# Reading a nanobody interface on a Parcubacteria deaminase-domain protein

The surface this nanobody covers combines helices, strands and loops, with aromatic side chains lying among charged ones. It belongs to a CMP/dCMP-type deaminase domain-containing protein from the unclassified Parcubacteria group. All structures and outcomes here are model predictions, so experiments might disagree.

Target, possibly one domain of the protein: MNKNRTARDFVIDIASRSPCRIRVAAVLSDNHGIFSWGWNHPAPDGSGVHAEEHAISRANRRRLKGSRLTVFGARRKNEAPVTARPCKDFCLLLALKYGIAVIEYGTKSGTWIVEKLGYVRAR

Starting nanobody: QVQLQESGGGLVQAGGSLRLSCAASGSILSIEIAGWYRQAPGKQRELVAVIFKRSTVYADSVKGRFTISRDNAKNTVYLQMDSLRPEDTAVYYCNAELEGTSGEEYWGQGTQVTVSS

Structure prediction before any mutation:
């Protein structure tokens, strides 16, 4: 039986690759499925690489427009989830730059928040 | 010096089966994330299947027909392809990320799969 994992299930597994105290992972998907993923980690120069940045940098750029970015975070010590909204000063701007249409992220209570990024106005 | 070597491609009639293998060599490091991608002529490379820990992901077009698996002792990843269709015709590429690397990924050179009607 071939079970296809959702972006939410996959991003939780990917977080385990992070060596950071707060493990964060990101998955990019569209109507044809998952096409990229990433996790937070230090760069060789000691600066931090965000999970979202890592996933975006590895993605086929042509699939980014209209895509969904799914983000999950948890504490390394006990795997307790944390609220993992993409940061406004970098990752959210990067998502907007490439035309990512939807972000979704896990919360510390174990739920998910879905936000449509500014492109369609039904006001 | 890590190398990924795909094998098992070939010509098969529609409805048939093939099993692709991807063996990692040139390092004692284990495969951590592995996947299969395919590229048909004139199309972009697309993800077919990924395996990481107990998680598997399949493209909608292959779900129920293809199965990704791995043998950690042999450092090898497999793609079992059943009920093949002409639209599965493509070059299939293995992709892997090894344990202990910071996102470094390796690609095979590809193996041709041709499904005749």
């Amino acid at each position: 039986m071939n079970k296809n994992r959702t972006a939410r299930d996959f991003v939780i597994d990917i977080a385990s690759r992070s060596p950071c105290r707060i493990r964060v992972a990101a998955v990019l998907s569209d109507n044809h499925g998952i096409f990229s993923w990433g996790w937070n980690h230090p760069a060789p120069d000691g600066s931090g690489v965000h999970a979202e940045e890592h996933a975006i940098s590895r993605a086929n750029r042509r699939r980014l427009k209209g895509s969904r970015l799914t983000v999950f975070g948890a504490r390394r010590k006990n795997e307790a989830p944390v609220t993992a909204r993409p940061c406004k000063d970098f990752c959210l701007l990067l998502a907007l730059k490439y035309g990512i249409a939807v972000i979704e992220y896990g919360t510390k209570s174990g739920t998910w928040i879905v936000e449509k990024l500014g492109y369609v106005r039904a006001r | 010096q890590v190398q990924l070597q795909e094998s098992g491609g070939g010509l098969v009639q529609a409805g048939g089966s093939l099993r692709l293998s991807c063996a990692a060599s040139g390092s004692i490091l284990s495969i951590e994330i592995a996947g299969w991608y395919r590229q048909a002529p004139g199309k972009q490379r697309e993800l077919v299947a990924v395996i990481f820990k107990r998680s598997t992901v399949y493209a909608d077009s292959v779900k129920g027909r293809f199965t990704i698996s791995r043998d950690n002792a042999k450092n090898t990843v497999y793609l079992q392809m059943d009920s093949l269709r002409p639209e599965d015709t493509a070059v299939y590429y293995c992709n892997a990320e090894l344990e202990g690397t910071s996102g470094e990924e390796y690609w095979g050179q590809g193996t041709q799969v041709t499904v005749s009607s």

Numbering runs sequentially along each chain, not by an antibody scheme. Every swap is in the binder, and each variant is compared with the baseline, the best design so far.

## 1. Tyr58Asp

Does Tyr58Asp disrupt association with the target?

Prediction: Yes, association is disrupted. In CDR2, the backbone of Tyr58 hydrogen-bonds to target Asn4. The variant has no reliable pose, and a backbone contact alone does not explain why. The baseline stands.

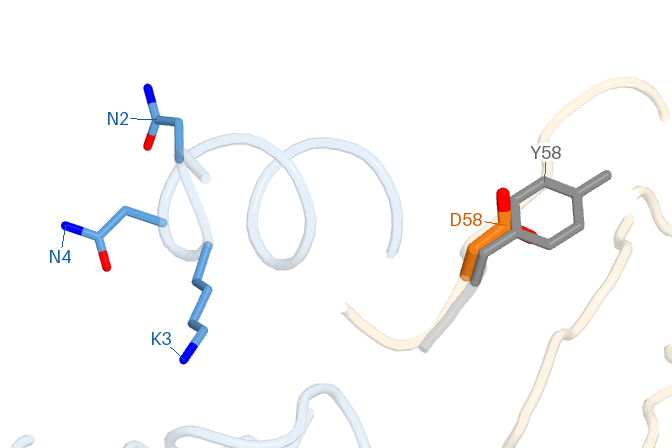
Tyr58Asp near target Asn2, Lys3 and Asn4, with the old side chain gray, the new one orange and target residues blue. Each close-up shows one of several predicted models, with close polar atoms joined by dashes; the text goes by what most predictions agree on, which may be fewer bonds.

## 2. Phe52Ala

True or false: the Phe52Ala variant and the baseline bind about equally.

Prediction: False; the variant binds far better. Phe52 in CDR2 rests against target Asp13, Ile14 and Arg17, whereas alanine only grazes the surface. Binder Ile33 now reaches target Ile14, and the backbones of binder Arg54 and Ser55 hydrogen-bond to target Asp13. Removing the ring probably lets the loop settle closer. This becomes the baseline.

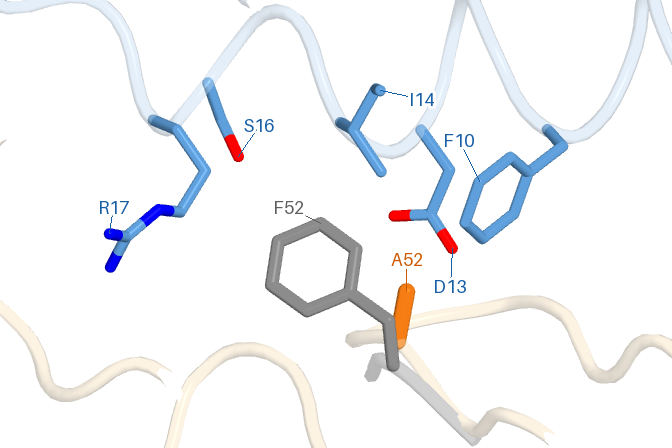
Phe52Ala beside target Phe10, Asp13, Ile14 and Arg17.

## 3. Ser55Tyr + Glu99Arg

What does Ser55Tyr + Glu99Arg do to affinity?

Prediction: It lowers it sharply, leaving no dependable pose. Ser55 in CDR2 hydrogen-bonds to target Asp13, and Glu99 in CDR3 brushes target Arg17. Crowding by tyrosine or repulsion between arginines could be responsible. Neither swap is kept.

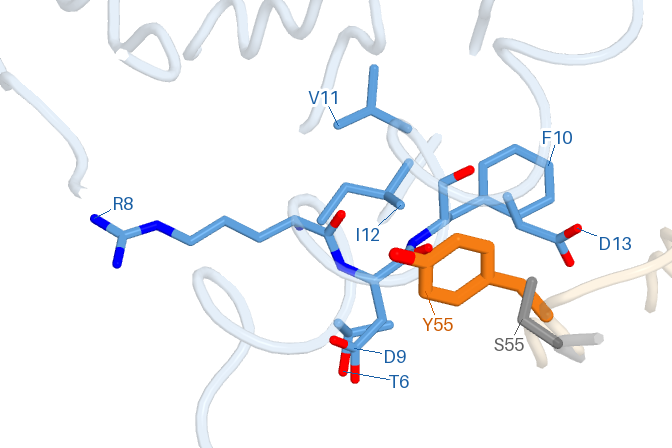
Ser55Tyr, laid onto the baseline's pose, near target Asp9, Phe10 and Asp13.

## 4. Gly103Thr

Is the Gly103Thr variant going to bind worse?

Prediction: No, better. Gly103 in CDR3 makes only glancing contacts, while threonine packs against target Trp39, His41 and His54, plausibly filling empty space. A backbone hydrogen bond to target Arg17 also shifts from binder Thr101 to Ser102. The swap joins the baseline.

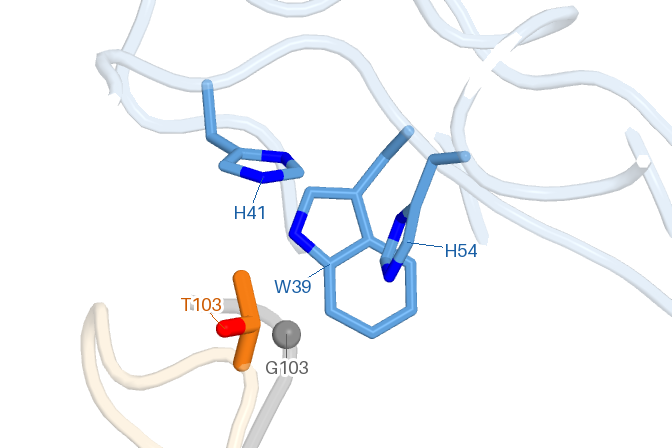
Gly103Thr with target Trp39, His41 and His54.

## 5. Glu97Lys

Suppose Glu97Lys is introduced. What happens to binding?

Prediction: Binding decreases greatly, and no credible pose emerges. Glu97 in CDR3 forms salt bridges with target Arg17 and Arg58, hydrogen-bonds to Trp37 and lies against Trp39. Lysine likely turns attraction to those arginines into repulsion. Glutamate stays.

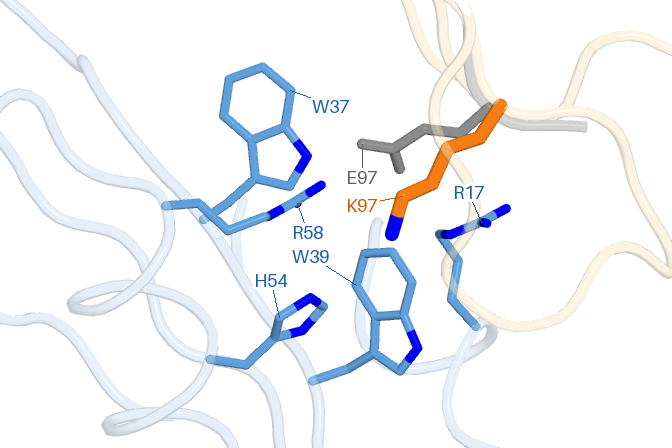
Glu97Lys, laid onto the baseline's pose, among target Arg17, Trp37, Trp39 and Arg58.

## 6. Arg54Ser

In which direction does Arg54Ser push binding?

Prediction: Downward. Arg54 in CDR2 meets target Asp13 through packing, a salt bridge and a backbone hydrogen bond. Serine still hydrogen-bonds there but gives up the packing and the charge pairing, and either loss could matter. Arginine stays.

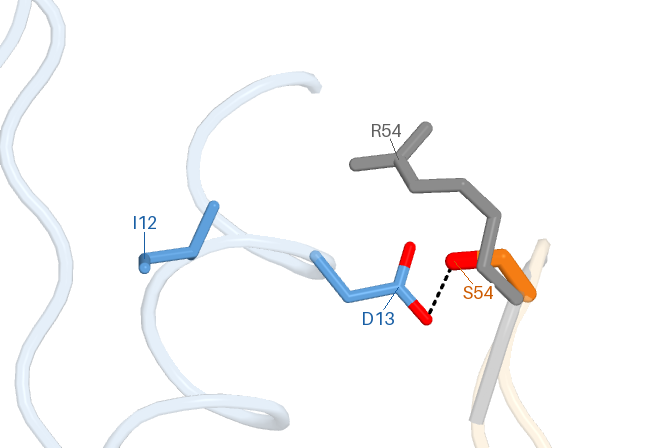
Arg54Ser beside target Ile12 and Asp13.

## 7. Val57Thr + Gly100Arg

Does Val57Thr + Gly100Arg disrupt association?

Prediction: Yes, severely. Val57 in CDR2 packs against target Thr6, Phe10 and Ile34; the more polar threonine retains only Ile34. In CDR3, Gly100 skims target Arg17, and its replacement hydrogen-bonds to target Ser16 and Arg17 but brings positive charge near target Arg23. Either swap could be at fault, and both are dropped.

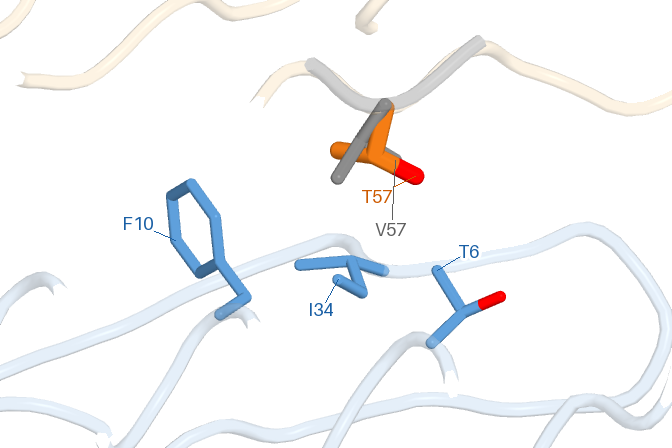
Val57Thr with target Thr6, Phe10 and Ile34.

## 8. Val57Tyr

True or false: the Val57Tyr variant and the baseline bind about equally.

Prediction: False; the variant binds worse. Tyrosine still touches target Thr6 and Ile34, adds Gly33 and hydrogen-bonds to the backbone of His32 and Ile34. However, it loses target Phe10, which suggests that valine's compact hydrophobic fit is worth more. Valine stays.

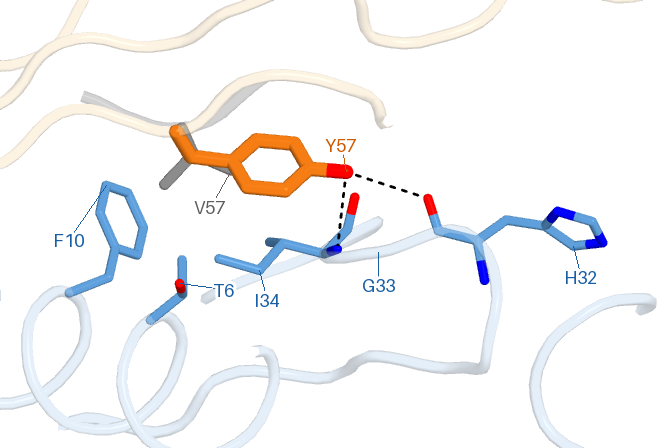
Val57Tyr near target Thr6, Phe10, His32 and Ile34.

## 9. Ala52Gly + Lys53Asn

What does Ala52Gly + Lys53Asn do to affinity?

Prediction: It lowers it greatly, with no trustworthy pose. In the baseline's CDR2, Ala52 sits against target Phe10 and the Lys53 backbone bonds to target Asp13. Glycine removes a methyl group and may loosen the loop, while asparagine removes a positive charge. Their effects cannot be separated, and neither is kept.

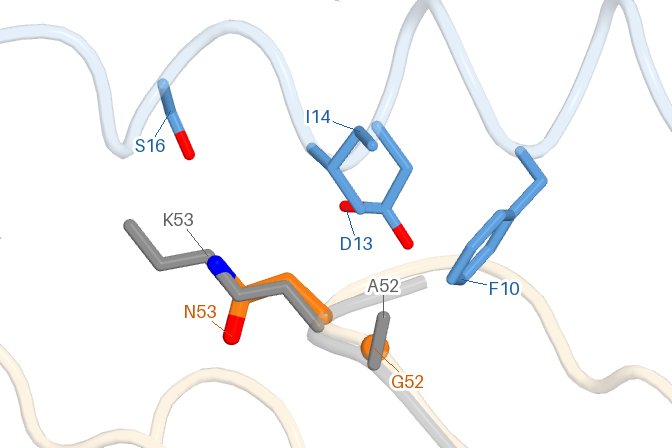
Ala52Gly + Lys53Asn near target Phe10, Asp13, Ile14 and Ser16.

## 10. Thr103Tyr

Will the Thr103Tyr variant bind worse?

Prediction: Yes, worse. Tyrosine keeps target His41 and reaches Pro44 but loses threonine's contacts with Trp39 and His54. Binder Ala52 also leaves target Phe10, so the ring may be large enough to shift the whole binder. Threonine stays.

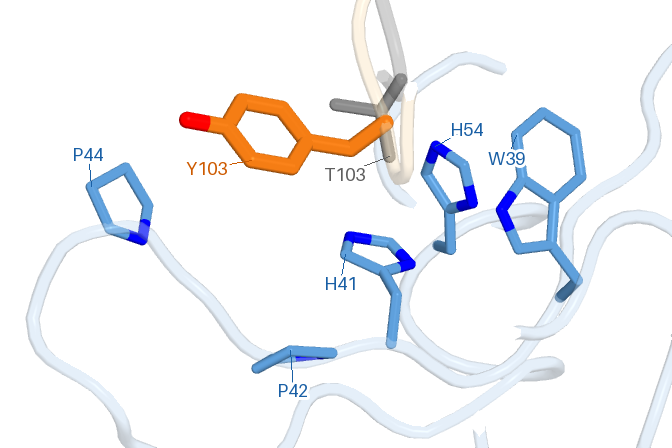
Thr103Tyr with target Trp39, His41, Pro44 and His54.

## 11. Glu32Tyr

If Glu32Tyr is made, what happens to binding?

Prediction: Binding decreases. Glu32 in CDR1 forms a salt bridge with target Arg17. Tyrosine still lies against that arginine and hydrogen-bonds to its backbone and to target Ser16, but these bonds apparently cannot replace the charge pairing. Binder Glu97 loses its bridge to Arg17 too. The baseline stands.

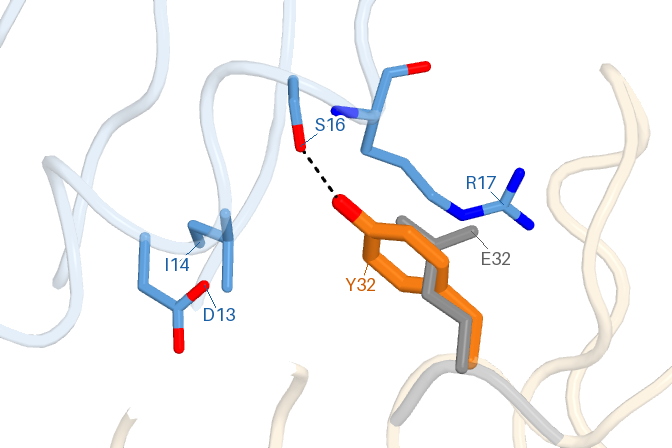
Glu32Tyr beside target Ser16 and Arg17.

## 12. Ser102Pro

Which way does Ser102Pro push binding?

Prediction: Downward. In CDR3, the Ser102 backbone hydrogen-bonds to target Arg17. Proline instead bonds to target Trp39 and rests on Pro19, while binder Ile33, Ala52 and Thr103 lose aromatic contacts. Its rigid ring may bend the loop unfavorably. The swap is dropped.

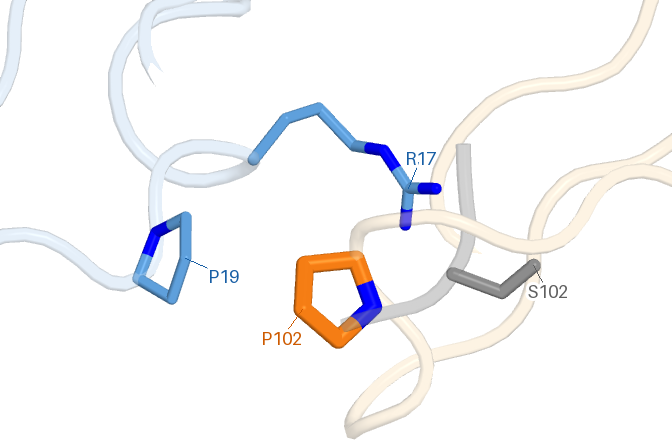
Ser102Pro near target Arg17 and Pro19.

## 13. Glu105Asp

Does Glu105Asp disrupt association?

Prediction: No, association is essentially unaffected. Glu105 in CDR3 forms a salt bridge with target Arg58, which the shorter aspartate hardly reaches. That bridge therefore seems dispensable, at least while the negative charge remains. The baseline keeps glutamate.

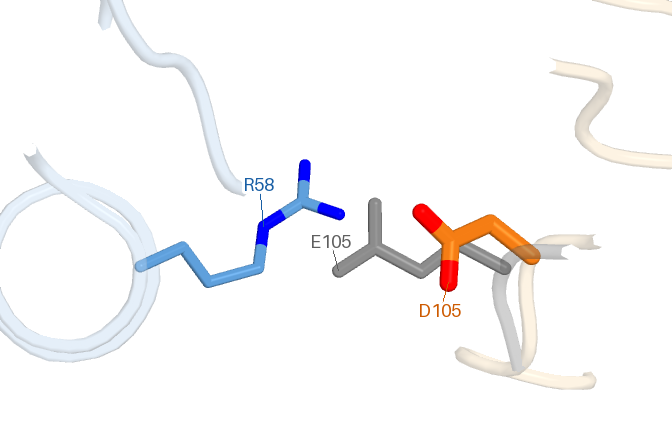
Glu105Asp beside target Arg58.

## 14. Val50Ala + Ser102Ile

True or false: the Val50Ala + Ser102Ile variant and the baseline bind about equally.

Prediction: False; the variant binds far better. Ala50 in CDR2 keeps valine's contacts with target Phe10 and Trp37 using less bulk. Ile102 retains the backbone bond to target Arg17, adds another to Trp39 and packs against His41. Binder Leu47 also meets target Trp37, although Glu97 loses its bridge to target Arg17 and Thr103 leaves target Trp39. A closer fit is plausible, but neither swap can be credited alone. Both enter the baseline.

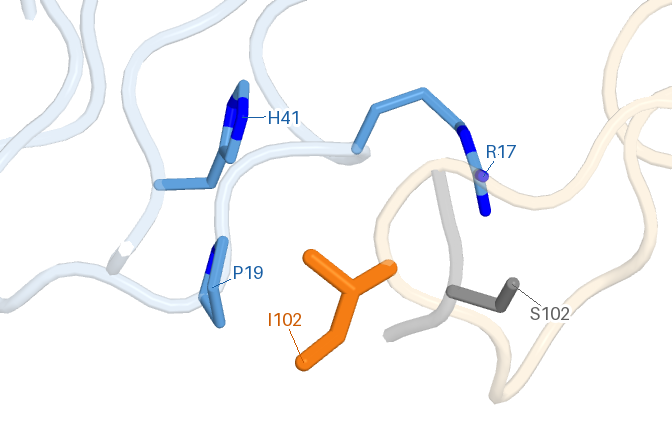
Ser102Ile with target Arg17, Pro19 and His41.

## 15. Arg54His

What does Arg54His do to affinity?

Prediction: Nothing meaningful; affinity holds steady. Histidine loses the salt bridge to target Asp13 but preserves the packing and backbone bond. Since serine lost the packing as well and fared worse on an earlier baseline, covering Asp13 may matter more than pairing with its charge. Arginine stays.

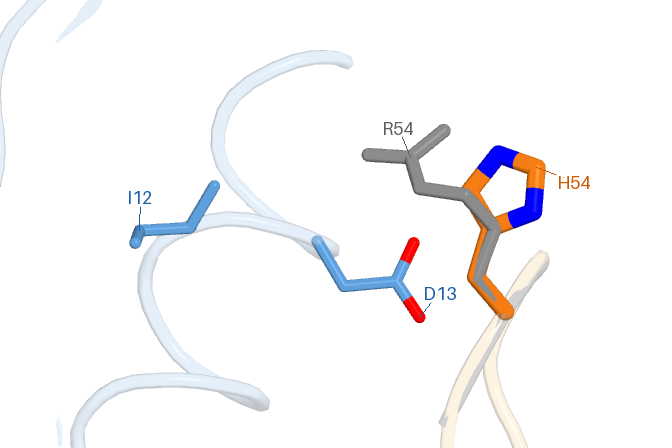
Arg54His beside target Ile12 and Asp13.

## 16. Thr103Gly

Is the Thr103Gly variant going to bind worse?

Prediction: Yes, worse. Threonine's packing against target His41 and His54 fades to light contact, and binder Ile102 loses its backbone bonds to target Arg17 and Trp39. Threonine probably both fills space and steadies the loop, and it is retained.

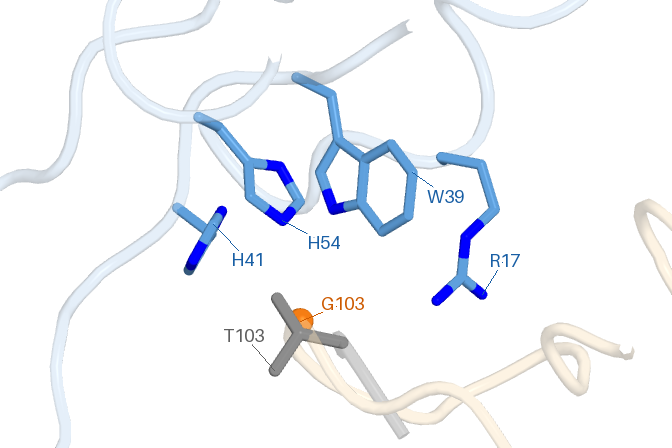
Thr103Gly near target Arg17, Trp39, His41 and His54.

## 17. Ile33Trp

Suppose Ile33Trp is introduced. What happens to binding?

Prediction: Binding decreases steeply, leaving no convincing pose. Ile33 in CDR1 nestles among target Ile14, Arg17 and Trp37, where tryptophan is probably too large. Isoleucine stays.

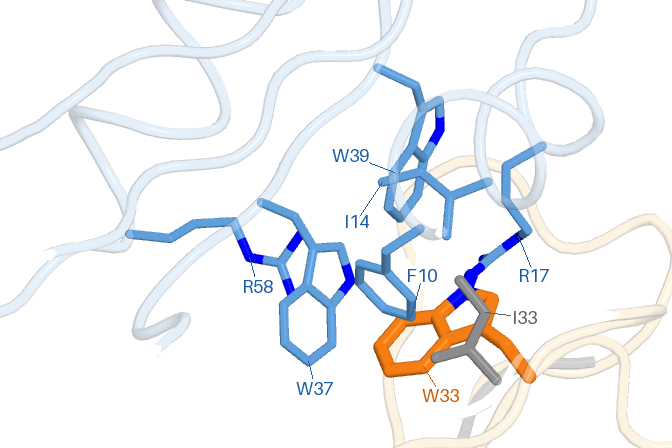
Ile33Trp among target Phe10, Ile14, Arg17 and Trp37.

## What this target wants

The best design overall is variant 14, carrying Val50Ala + Phe52Ala + Ser102Ile + Gly103Thr. It has a confidently modelled interface and is predicted to bind far better than the start.

Final nanobody: QVQLQESGGGLVQAGGSLRLSCAASGSILSIEIAGWYRQAPGKQRELVAAIAKRSTVYADSVKGRFTISRDNAKNTVYLQMDSLRPEDTAVYYCNAELEGTITEEYWGQGTQVTVSS

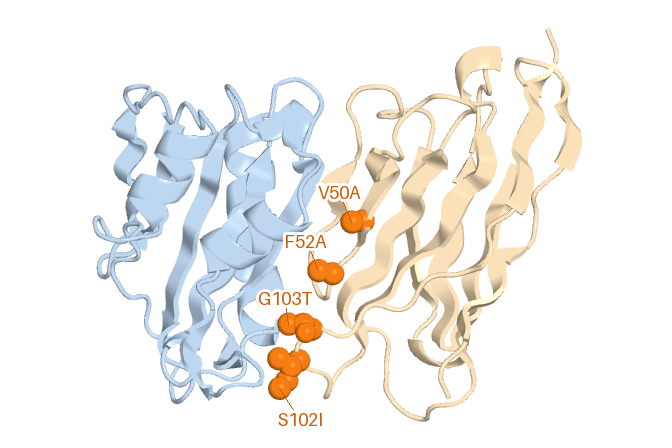
The final complex, with the target pale blue, the binder pale orange and side chains that differ from the start as orange spheres.

The predictions favor compact hydrophobic side chains against target Phe10, Ile14, Ile34 and Trp37: binder Ile33, Ala52 and Val57, along with Ala50, tested only together with Ile102. Target Asp13 takes hydrogen bonds from binder residues 53 to 55, with arginine or histidine covering it from position 54.

Target Arg17 and Arg58 appear to want acidic partners at binder positions 32 and 97, while position 105 tolerates either acid. Near target Trp39, His41 and His54, the favored CDR3 has Ile102 and the medium-sized Thr103.

The predictions argue against aromatic rings at binder positions 32, 33, 52, 57 and 103, and against lysine at 97, aspartate at 58, serine at 54, proline at 102 and glycine at 103.